# Reading a minibinder's interface with an SDR family dehydrogenase

The surface this binder covers consists of a strand near the start of the target chain and a neighbouring helix. The target is dehydrogenase/reductase (SDR family) member 9 from Percomorphaceae, possibly a single domain of it, and the binder has 92 residues. Everything said here about structure and binding comes from computation, with nothing measured.

Target: LHVFHVALLNIMNNAGVGTPSGPCDWLNVEDYKSMLAVNLNGVIDVTLSVLQLIKKAKGRVVNVASVFGRISPFGGPYCVSKYGVEAFNDSLRLNVAPFGVKVLCIEPGFFKTSMSDTAVLKSNMKKLWDRLPQETKDDYGPAFLDIMLEQMDERSRQFTDGDLMKVVSCMEHAISALHPRYRYSPGWDAKFFWLPLSYMPSCLVDRFFLRYTPHPKVSVL

Starting binder: SLPRVEEKIFRQLVLGLASEFADVGSASTMLEALIDGRLVSITFERRRDPDSGRPIITVLIGSPDSDEIEELVFDADDDIDAMVDRVLEALA

Computed backbone of the complex, before any changes:
Amino acid sequence: LHVFHVALLNIMNNAGVGTPSGPCDWLNVEDYKSMLAVNLNGVIDVTLSVLQLIKKAKGRVVNVASVFGRISPFGGPYCVSKYGVEAFNDSLRLNVAPFGVKVLCIEPGFFKTSMSDTAVLKSNMKKLWDRLPQETKDDYGPAFLDIMLEQMDERSRQFTDGDLMKVVSCMEHAISALHPRYRYSPGWDAKFFWLPLSYMPSCLVDRFFLRYTPHPKVSVL
Amino acid sequence: SLPRVEEKIFRQLVLGLASEFADVGSASTMLEALIDGRLVSITFERRRDPDSGRPIITVLIGSPDSDEIEELVFDADDDIDAMVDRVLEALA
């Protein structure tokens, strides 16, 4: 029997699947369950399973959410899962602060990876469209899909930040700094676009997003 | 003073992490721990094998003060107890 003397100082959870994502009426409850199982339930389960060790060491929990845990301009379970991570993180932070445990959240904006993230997202959007009942396809019209796919390319080109070290630096600071921040929001879009909008009244935010998103064929707007 | 943890408790921790990964995409958890006085970073990641496309679990073991990183690769269907044994052996 080998005996280890272990002090679990830190845990960082970076769970992230981004598909399926699309208009809410293009998805079913199983799509939500699958996404939540990874992005939310898995994070909660891992964190709780080690929490006593973290408490004993007075260590840290760092959870990677997203700006889409603070504002939900696109439908589907991704935003739901990241809002859940934010809520879990906030509650946990308050609950374990008396034990000397720090709980920190990293909420990145859009960052460019070496993976074909836009191509994967577009492929999944097409798959969602293909499985829709004809009534729903008629409500939206094929032009809606075409415009959505085009906007996904444009948004990736305009918003995706190539400097991943901004996120890595936040992760390092959260784990190592004497006085870490409760939240880190790397990315110009996070700091100057998404988060400011997340603090505005919903009526203004909705008016803004409805102006810049495609509308279904049968829209009353 | 830091608390001591017996192998069986650490085995349960590693087992819990290995069992929590879903097949839908990638997920990772990084642990930073003092193990027998050594600062160690252990990263569990569920991803797909670039050659076969099959779901795999990778475990990266390193130290902040070393360039040396040990990588363990497991099939997602592998025996969890064997996986834990290999991880514990690498940490010894």

The binder's first strand pairs with the target strand, while its first helix lies against the target helix. Each candidate mutates the running best, initially the starting binder.

## Candidate 1

Q: Would valine 24 to lysine leave the binder binding any differently from the running best?

A: No, essentially no differently, by prediction. Val24, in the first helix, only grazes target Val17, Thr19 and Val38, and lysine still brushes Val38. There seems to be little packing to lose.

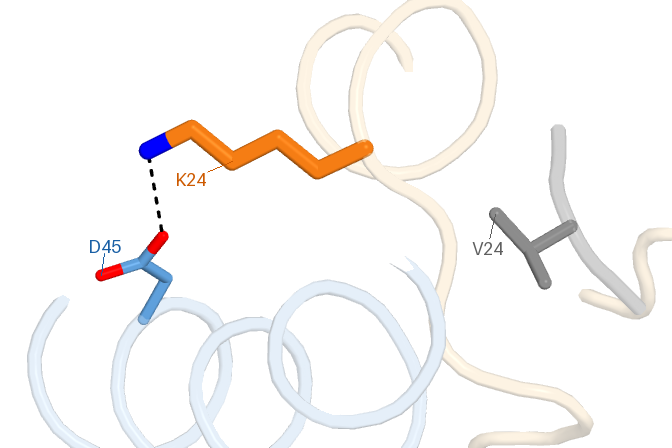
Valine 24 to lysine near target Asp45, with the old side chain gray, the new one orange and target residues blue. The close-ups each come from a single predicted structure, whose polar contacts are dashed; the discussion ignores those that don't recur across predictions.

## Candidate 2

Q: After leucine 2 to phenylalanine, does the binder bind more or less avidly?

A: Apparently neither; predicted binding looks unchanged. Leu2, in the opening loop, rests on target Ala7, whereas the ring finds no lasting partner. That contact appears dispensable.

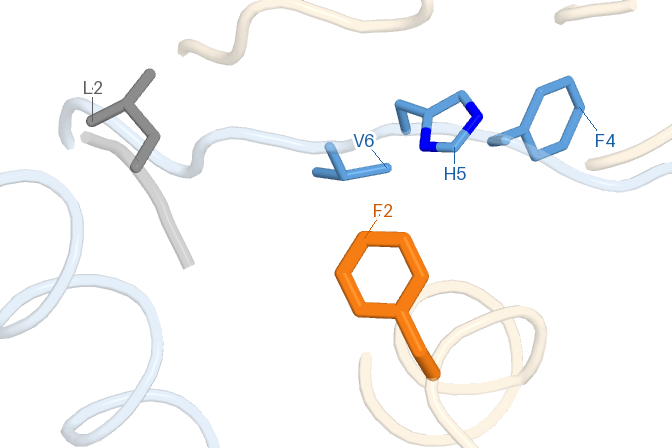
Leucine 2 to phenylalanine beside target Phe4, His5 and Val6.

## Candidate 3

Q: Does leucine 17 to phenylalanine damage the interface?

A: No, modelled binding likely holds. This helix position loses its contact with target Val46, but binder Gln12 now meets target Ser49, perhaps compensating.

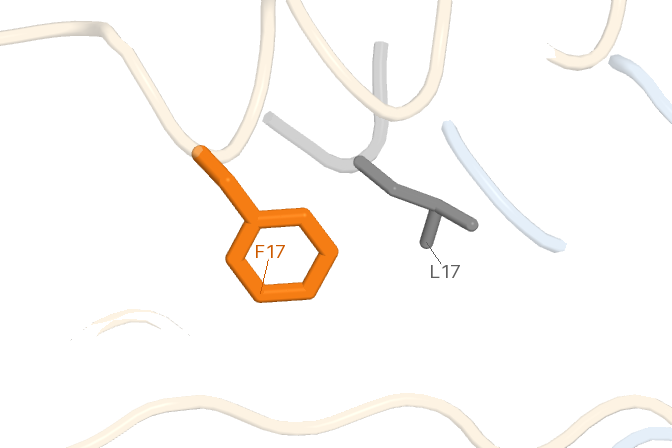
Leucine 17 to phenylalanine, with no target residue near enough to draw.

## Candidate 4

Q: Would leucine 34 to alanine change how the binder binds?

A: No, it is predicted to bind about as well. This strand position gives up packing against target Leu9 but keeps its backbone hydrogen bond to target Ala7, which needs no particular side chain.

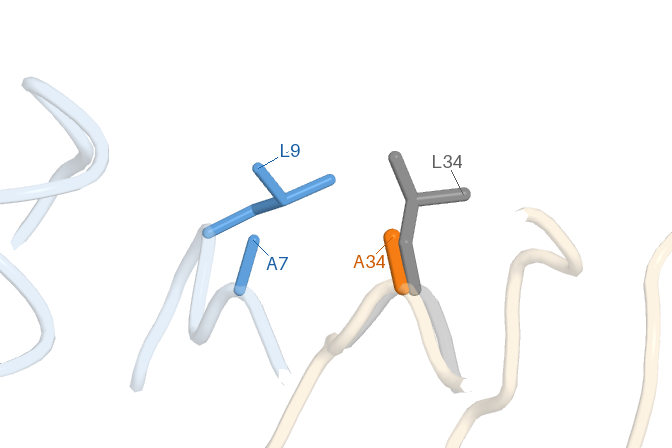
Leucine 34 to alanine beside target Ala7 and Leu9.

## Candidate 5

Q: After serine 28 to glutamine, threonine 29 to lysine, methionine 30 to glycine and glutamate 32 to leucine, is binding more or less avid?

A: Far less avid, the prediction suggests, and no reliable bound arrangement emerges. The original strand residues hydrogen-bond along target Leu9, Asn10, Met12, Asn13 and Asn14. Glycine may loosen the strand, and leucine has no side-chain hydrogen bond to offer, but no mutation can be singled out.

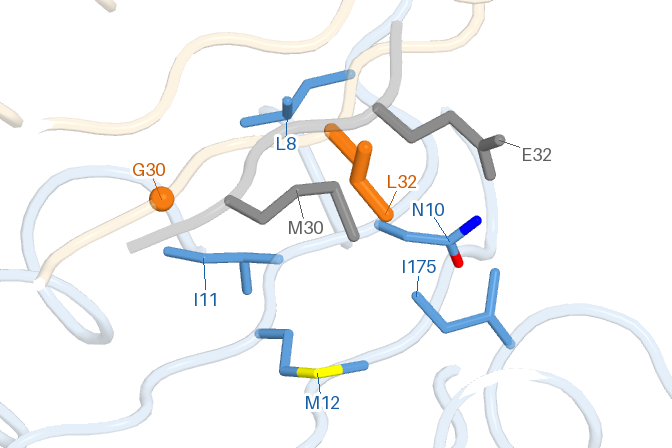
Glutamate 32 to leucine and methionine 30 to glycine, overlaid on the earlier pose near target Asn10, Met12 and Ile175.

## Candidate 6

Q: Do proline 3 to glutamate, alanine 27 to proline, methionine 30 to leucine and leucine 34 to glutamate damage the interface?

A: Yes, predicted binding likely suffers. Loop position 3 leaves target Lys56, and strand position 30 stops packing on target Met12. Glu34 packs against target Ala7 instead of Leu9. Pro27 adds contact with target Val38, but neighbouring binder Ser26 loses its backbone bond to target Gly16, possibly because proline constrains the loop.

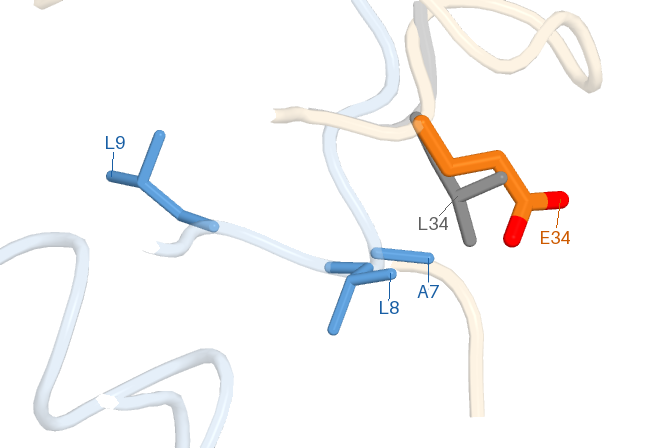
Leucine 34 to glutamate beside target Ala7, Leu8 and Leu9.

## Candidate 7

Q: Would leucine 34 to glutamate alone leave binding any different from the running best?

A: No, the computed result is essentially the same. Like alanine, glutamate drops target Leu9 and retains the backbone bond to target Ala7. Candidate 6's decline therefore probably involves its other mutations.

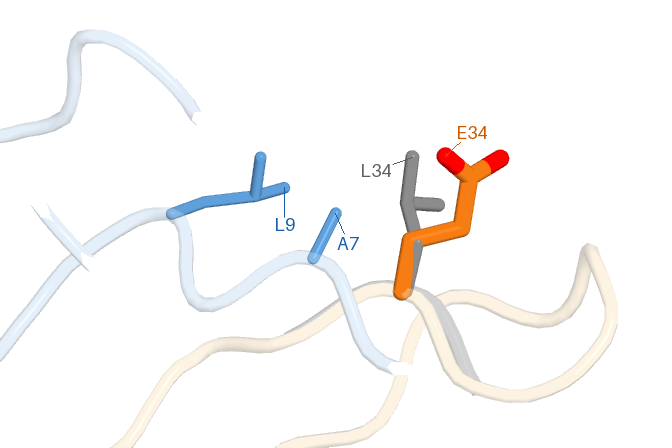
Leucine 34 to glutamate beside target Ala7 and Leu9.

## Candidate 8

Q: After glycine 25 to glutamate, does the binder bind more or less avidly?

A: Less avidly, it seems from the model. Both residues merely skim target Val17, so contacts do not explain this. The loop joining helix to strand may need glycine's backbone freedom.

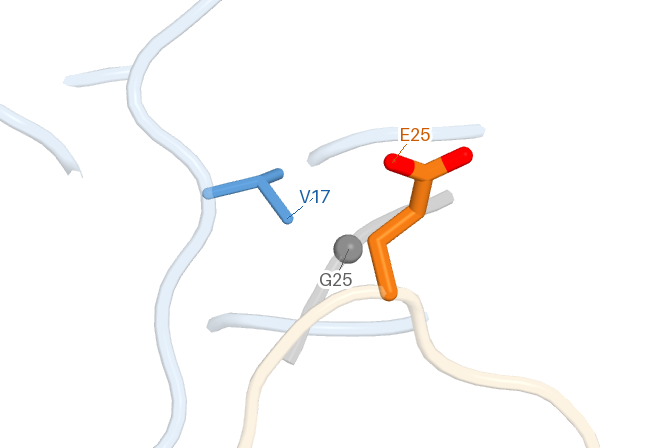
Glycine 25 to glutamate near target Val17.

## Candidate 9

Q: Can you tell whether leucine 13 to isoleucine, glycine 25 to glutamate, alanine 33 to threonine and aspartate 36 to phenylalanine harm the interface?

A: Yes, they are expected to weaken binding. The binder shifts, and helix position 13 moves from target Val50 to Val46. Strand residue Thr33 adds a hydrogen bond to target Ala7, while loop position 36 trades its hydrogen bonds with target His5 for packing on Phe4. Glu25, already unfavorable alone, could account for the decline.

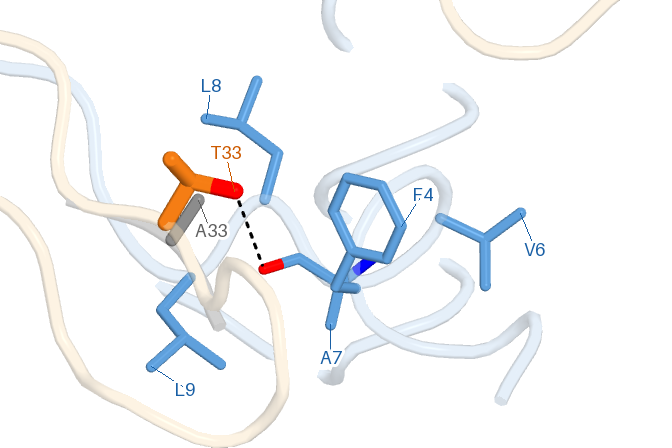
Alanine 33 to threonine near target Val6, Ala7 and Leu8.

## Candidate 10

Q: Would isoleucine 9 to aspartate and alanine 22 to serine leave the binder binding any differently?

A: Yes, more strongly, by prediction, and this becomes the running best. Neither helix position had a stable target contact. Ser22 still has none, but Asp9 forms a salt bridge with target Lys56. That charge pairing is the likelier cause, though neither mutation is tested alone. Binder Ser26 now rests on target Val43, having lost its bond to Gly16.

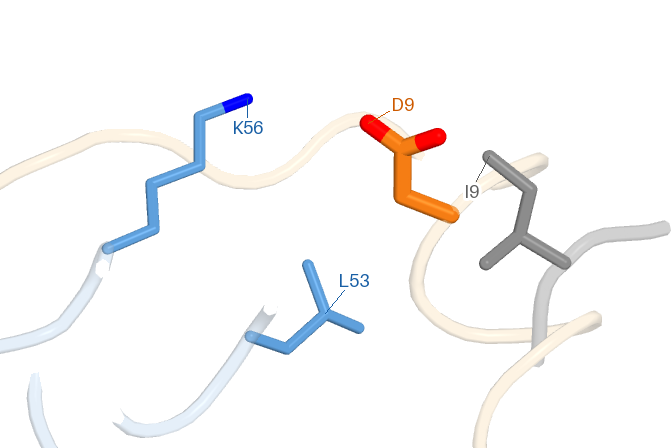
Isoleucine 9 to aspartate beside target Leu53 and Lys56.

## Candidate 11

Q: After serine 26 to alanine, is binding more or less avid?

A: Much less avid, according to the model. The loop residue's packing on target Val43 fades to a light touch, and binder Leu13 loses target Leu9. These modest changes do not fully explain so large a drop.

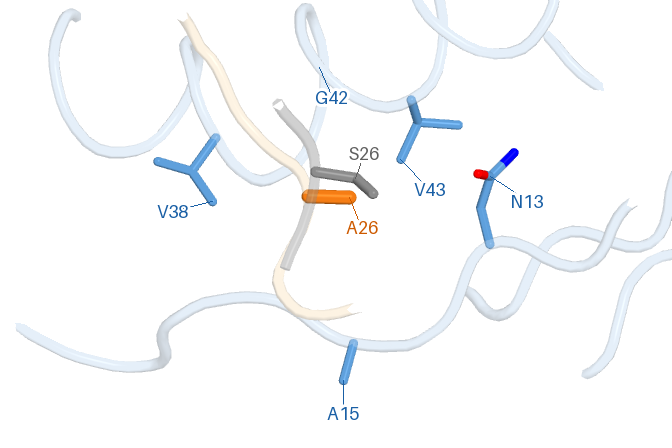
Serine 26 to alanine near target Ala15, Val38, Gly42 and Val43.

## Candidate 12

Q: Does leucine 34 to methionine damage the interface?

A: Yes, computed binding likely suffers. In this running best, Leu34 packs against target Ala7 and Leu8 and makes backbone bonds to both. Methionine keeps only the bond to Ala7. Since alanine and glutamate were tolerated earlier, the position may matter more now that leucine makes these extra contacts.

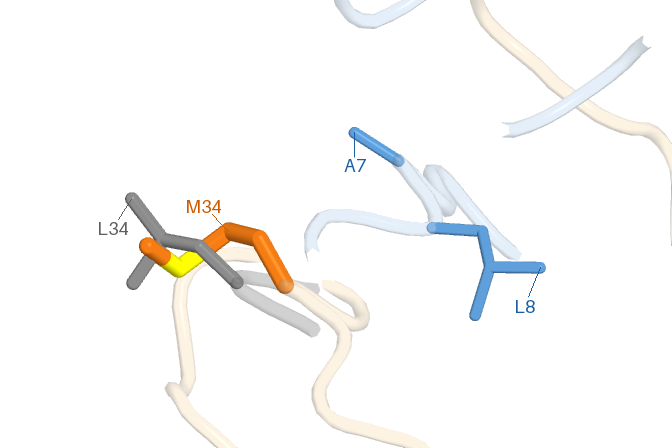
Leucine 34 to methionine beside target Ala7 and Leu8.

## Candidate 13

Q: Would valine 5 to serine and serine 28 to alanine change binding relative to the running best?

A: Yes, it is predicted to be weaker. Strand position 28 keeps its backbone bond to target Asn14. Ser5, however, loses valine's hydrophobic contacts with target Val6 and Leu53, and binder Leu2 and Pro3 also lose contacts. A loosened opening loop is a plausible, though unisolated, cause.

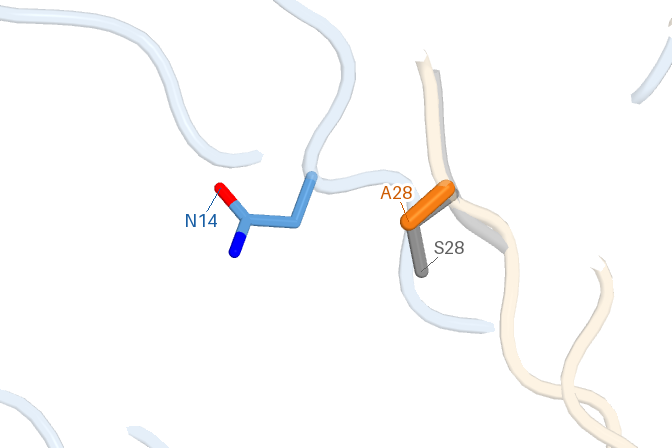
Serine 28 to alanine beside target Asn14.

## Candidate 14

Q: After leucine 13 to methionine, methionine 30 to phenylalanine, glutamate 32 to threonine and leucine 34 to glutamate, does the binder bind more or less avidly?

A: Far less avidly, the model indicates. Phe30 reaches target Ile175, and Thr32 keeps the hydrogen bonds to target Asn10. But Met13 loses target Leu9, and Glu34 loses its packing on target Ala7 and Leu8 along with one backbone bond. The latter echoes candidate 12, although blame cannot be assigned.

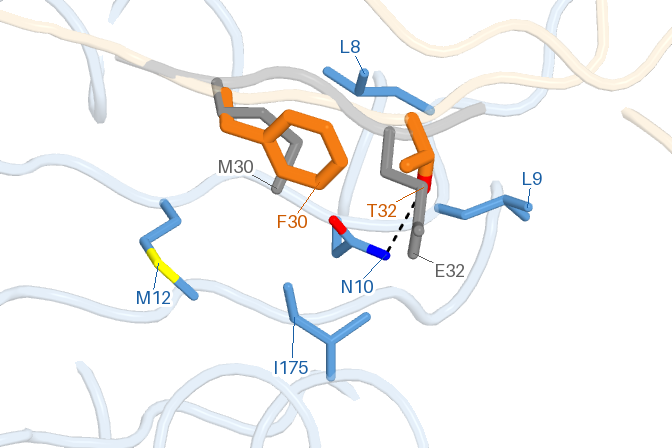
Glutamate 32 to threonine and methionine 30 to phenylalanine near target Asn10, Met12 and Ile175.

## Candidate 15

Q: Does glutamate 32 to glutamine harm the interface?

A: No, it likely benefits predicted binding, and this becomes the running best. Glutamine preserves the strand's hydrogen bonds to target Asn10 and adds packing against target Ile175. A neutral amide probably sits beside that hydrophobic residue more easily than a charged carboxylate.

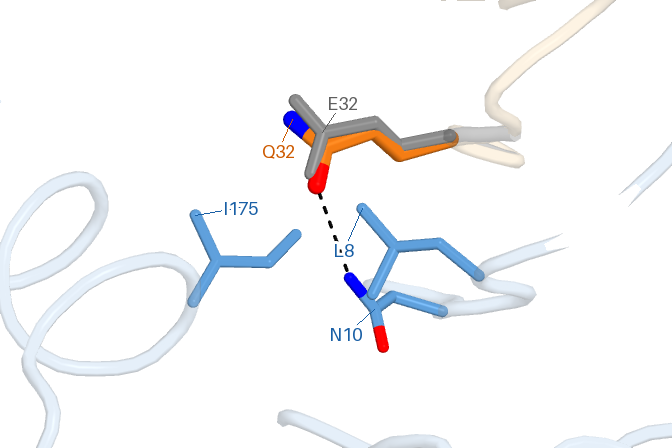
Glutamate 32 to glutamine beside target Leu8, Asn10 and Ile175.

## Candidate 16

Q: Would glutamate 7 to valine, phenylalanine 21 to isoleucine, valine 24 to glycine and isoleucine 35 to serine leave binding any different?

A: Yes, far weaker by prediction, with no dependable placement of the binder. In the running best, helix residue Glu7 and strand residue Ile35 both contact target Phe4. At the helix's other end, Phe21 covers target Val46, and Val24 meets target Ala37 and Val38. Shrinking side chains at both ends may remove too much packing at once.

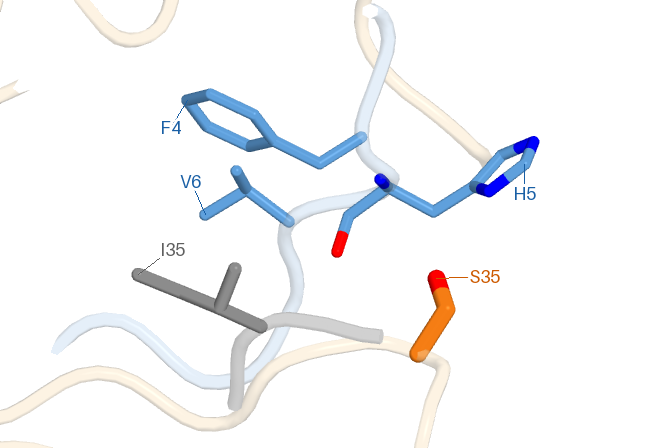
Isoleucine 35 to serine, overlaid on the earlier pose near target Phe4, His5 and Val6.

## Candidate 17

Q: After phenylalanine 21 to tyrosine and leucine 88 to methionine, is binding more or less avid?

A: Less avid, it appears from the computation. Met88, in the second helix, settles against target Phe4, which leucine only brushed. Tyr21, however, largely withdraws from target Val46. Its hydroxyl may suit that nonpolar spot poorly, but the two effects are not separated.

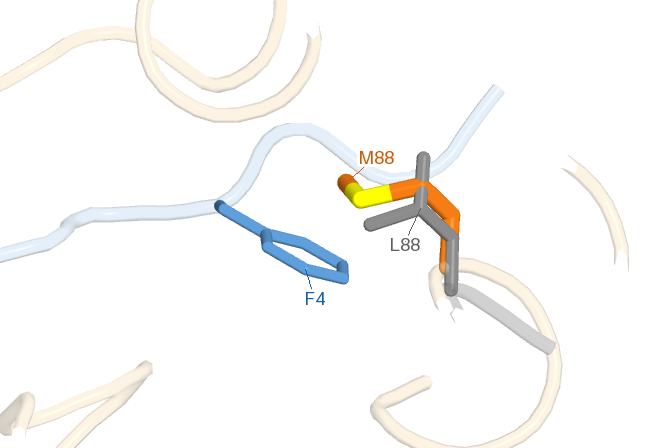
Leucine 88 to methionine beside target Phe4.

## Candidate 18

Q: Do leucine 13 to alanine, alanine 18 to leucine, glutamate 20 to isoleucine and serine 26 to alanine damage the interface?

A: No, modelled binding likely benefits, and this becomes the running best. Glu20 lay near the equally negative target Asp45; isoleucine still packs on target Asp45 and Val46 without that repulsion, which may explain the gain. Ala13 only skims target Val50 and Leu53, which leucine covered, and Leu18 has no lasting target contact. Ala26 rests on target Gly42. That mutation was very costly in candidate 11, so its effect seems to depend on its surroundings.

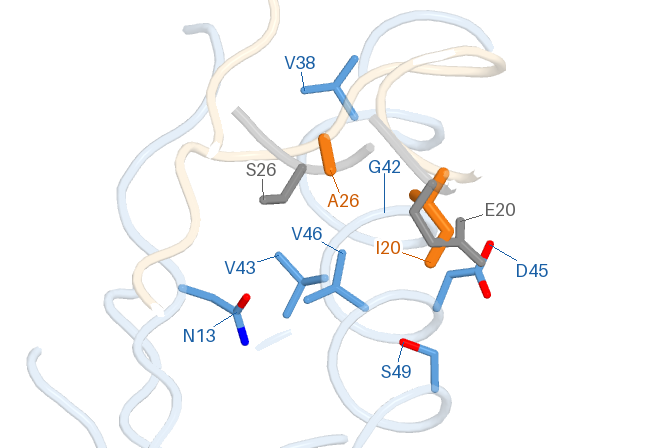
Glutamate 20 to isoleucine and serine 26 to alanine near target Gly42, Val43, Asp45 and Val46.

## What this target asks of a binder

The overall best is candidate 18, which also carries the mutations of candidates 10 and 15. It is predicted to bind far better than the starting binder, through a confidently modelled interface.

Final binder: SLPRVEEKDFRQAVLGLLSIFSDVGAASTMLQALIDGRLVSITFERRRDPDSGRPIITVLIGSPDSDEIEELVFDADDDIDAMVDRVLEALA

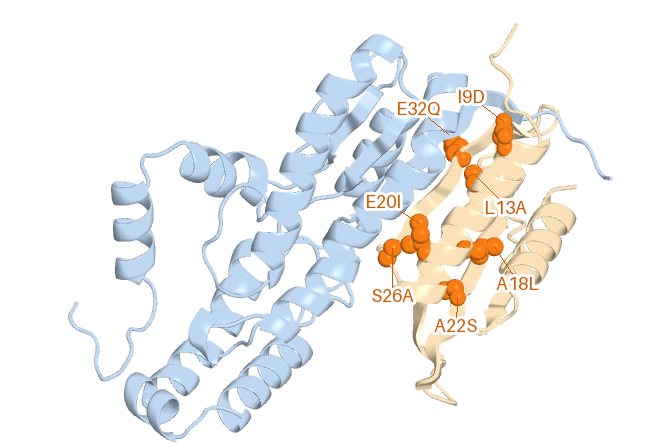
The final complex, with the target pale blue, the binder pale orange and side chains that differ from the start as orange spheres.

The predictions favor an intact pairing of binder residues 28 to 36 with target residues His5 to Asn14. Along that stretch they favor Thr29 hydrogen-bonding to target Asn13, neutral Gln32 between target Asn10 and Ile175, and, once it packs on target Ala7 and Leu8, leucine at 34.

Facing the target helix, the favored design has an acid at binder position 9 for target Lys56 and a nonpolar residue at 20 beside target Asp45, though both arrived with other mutations. Hydrophobic side chains supply much of the rest: binder Val5 on target Val6 and Leu53, Phe10 on target Val6 and Leu9, Leu17 on target Val46 and Val50, and Ile35, Leu88 and Leu91 around target Phe4.

The predictions argue against glutamate in place of binder Gly25, against serine 26 to alanine on its own, and against rewriting much of the strand or shrinking several packing residues at once.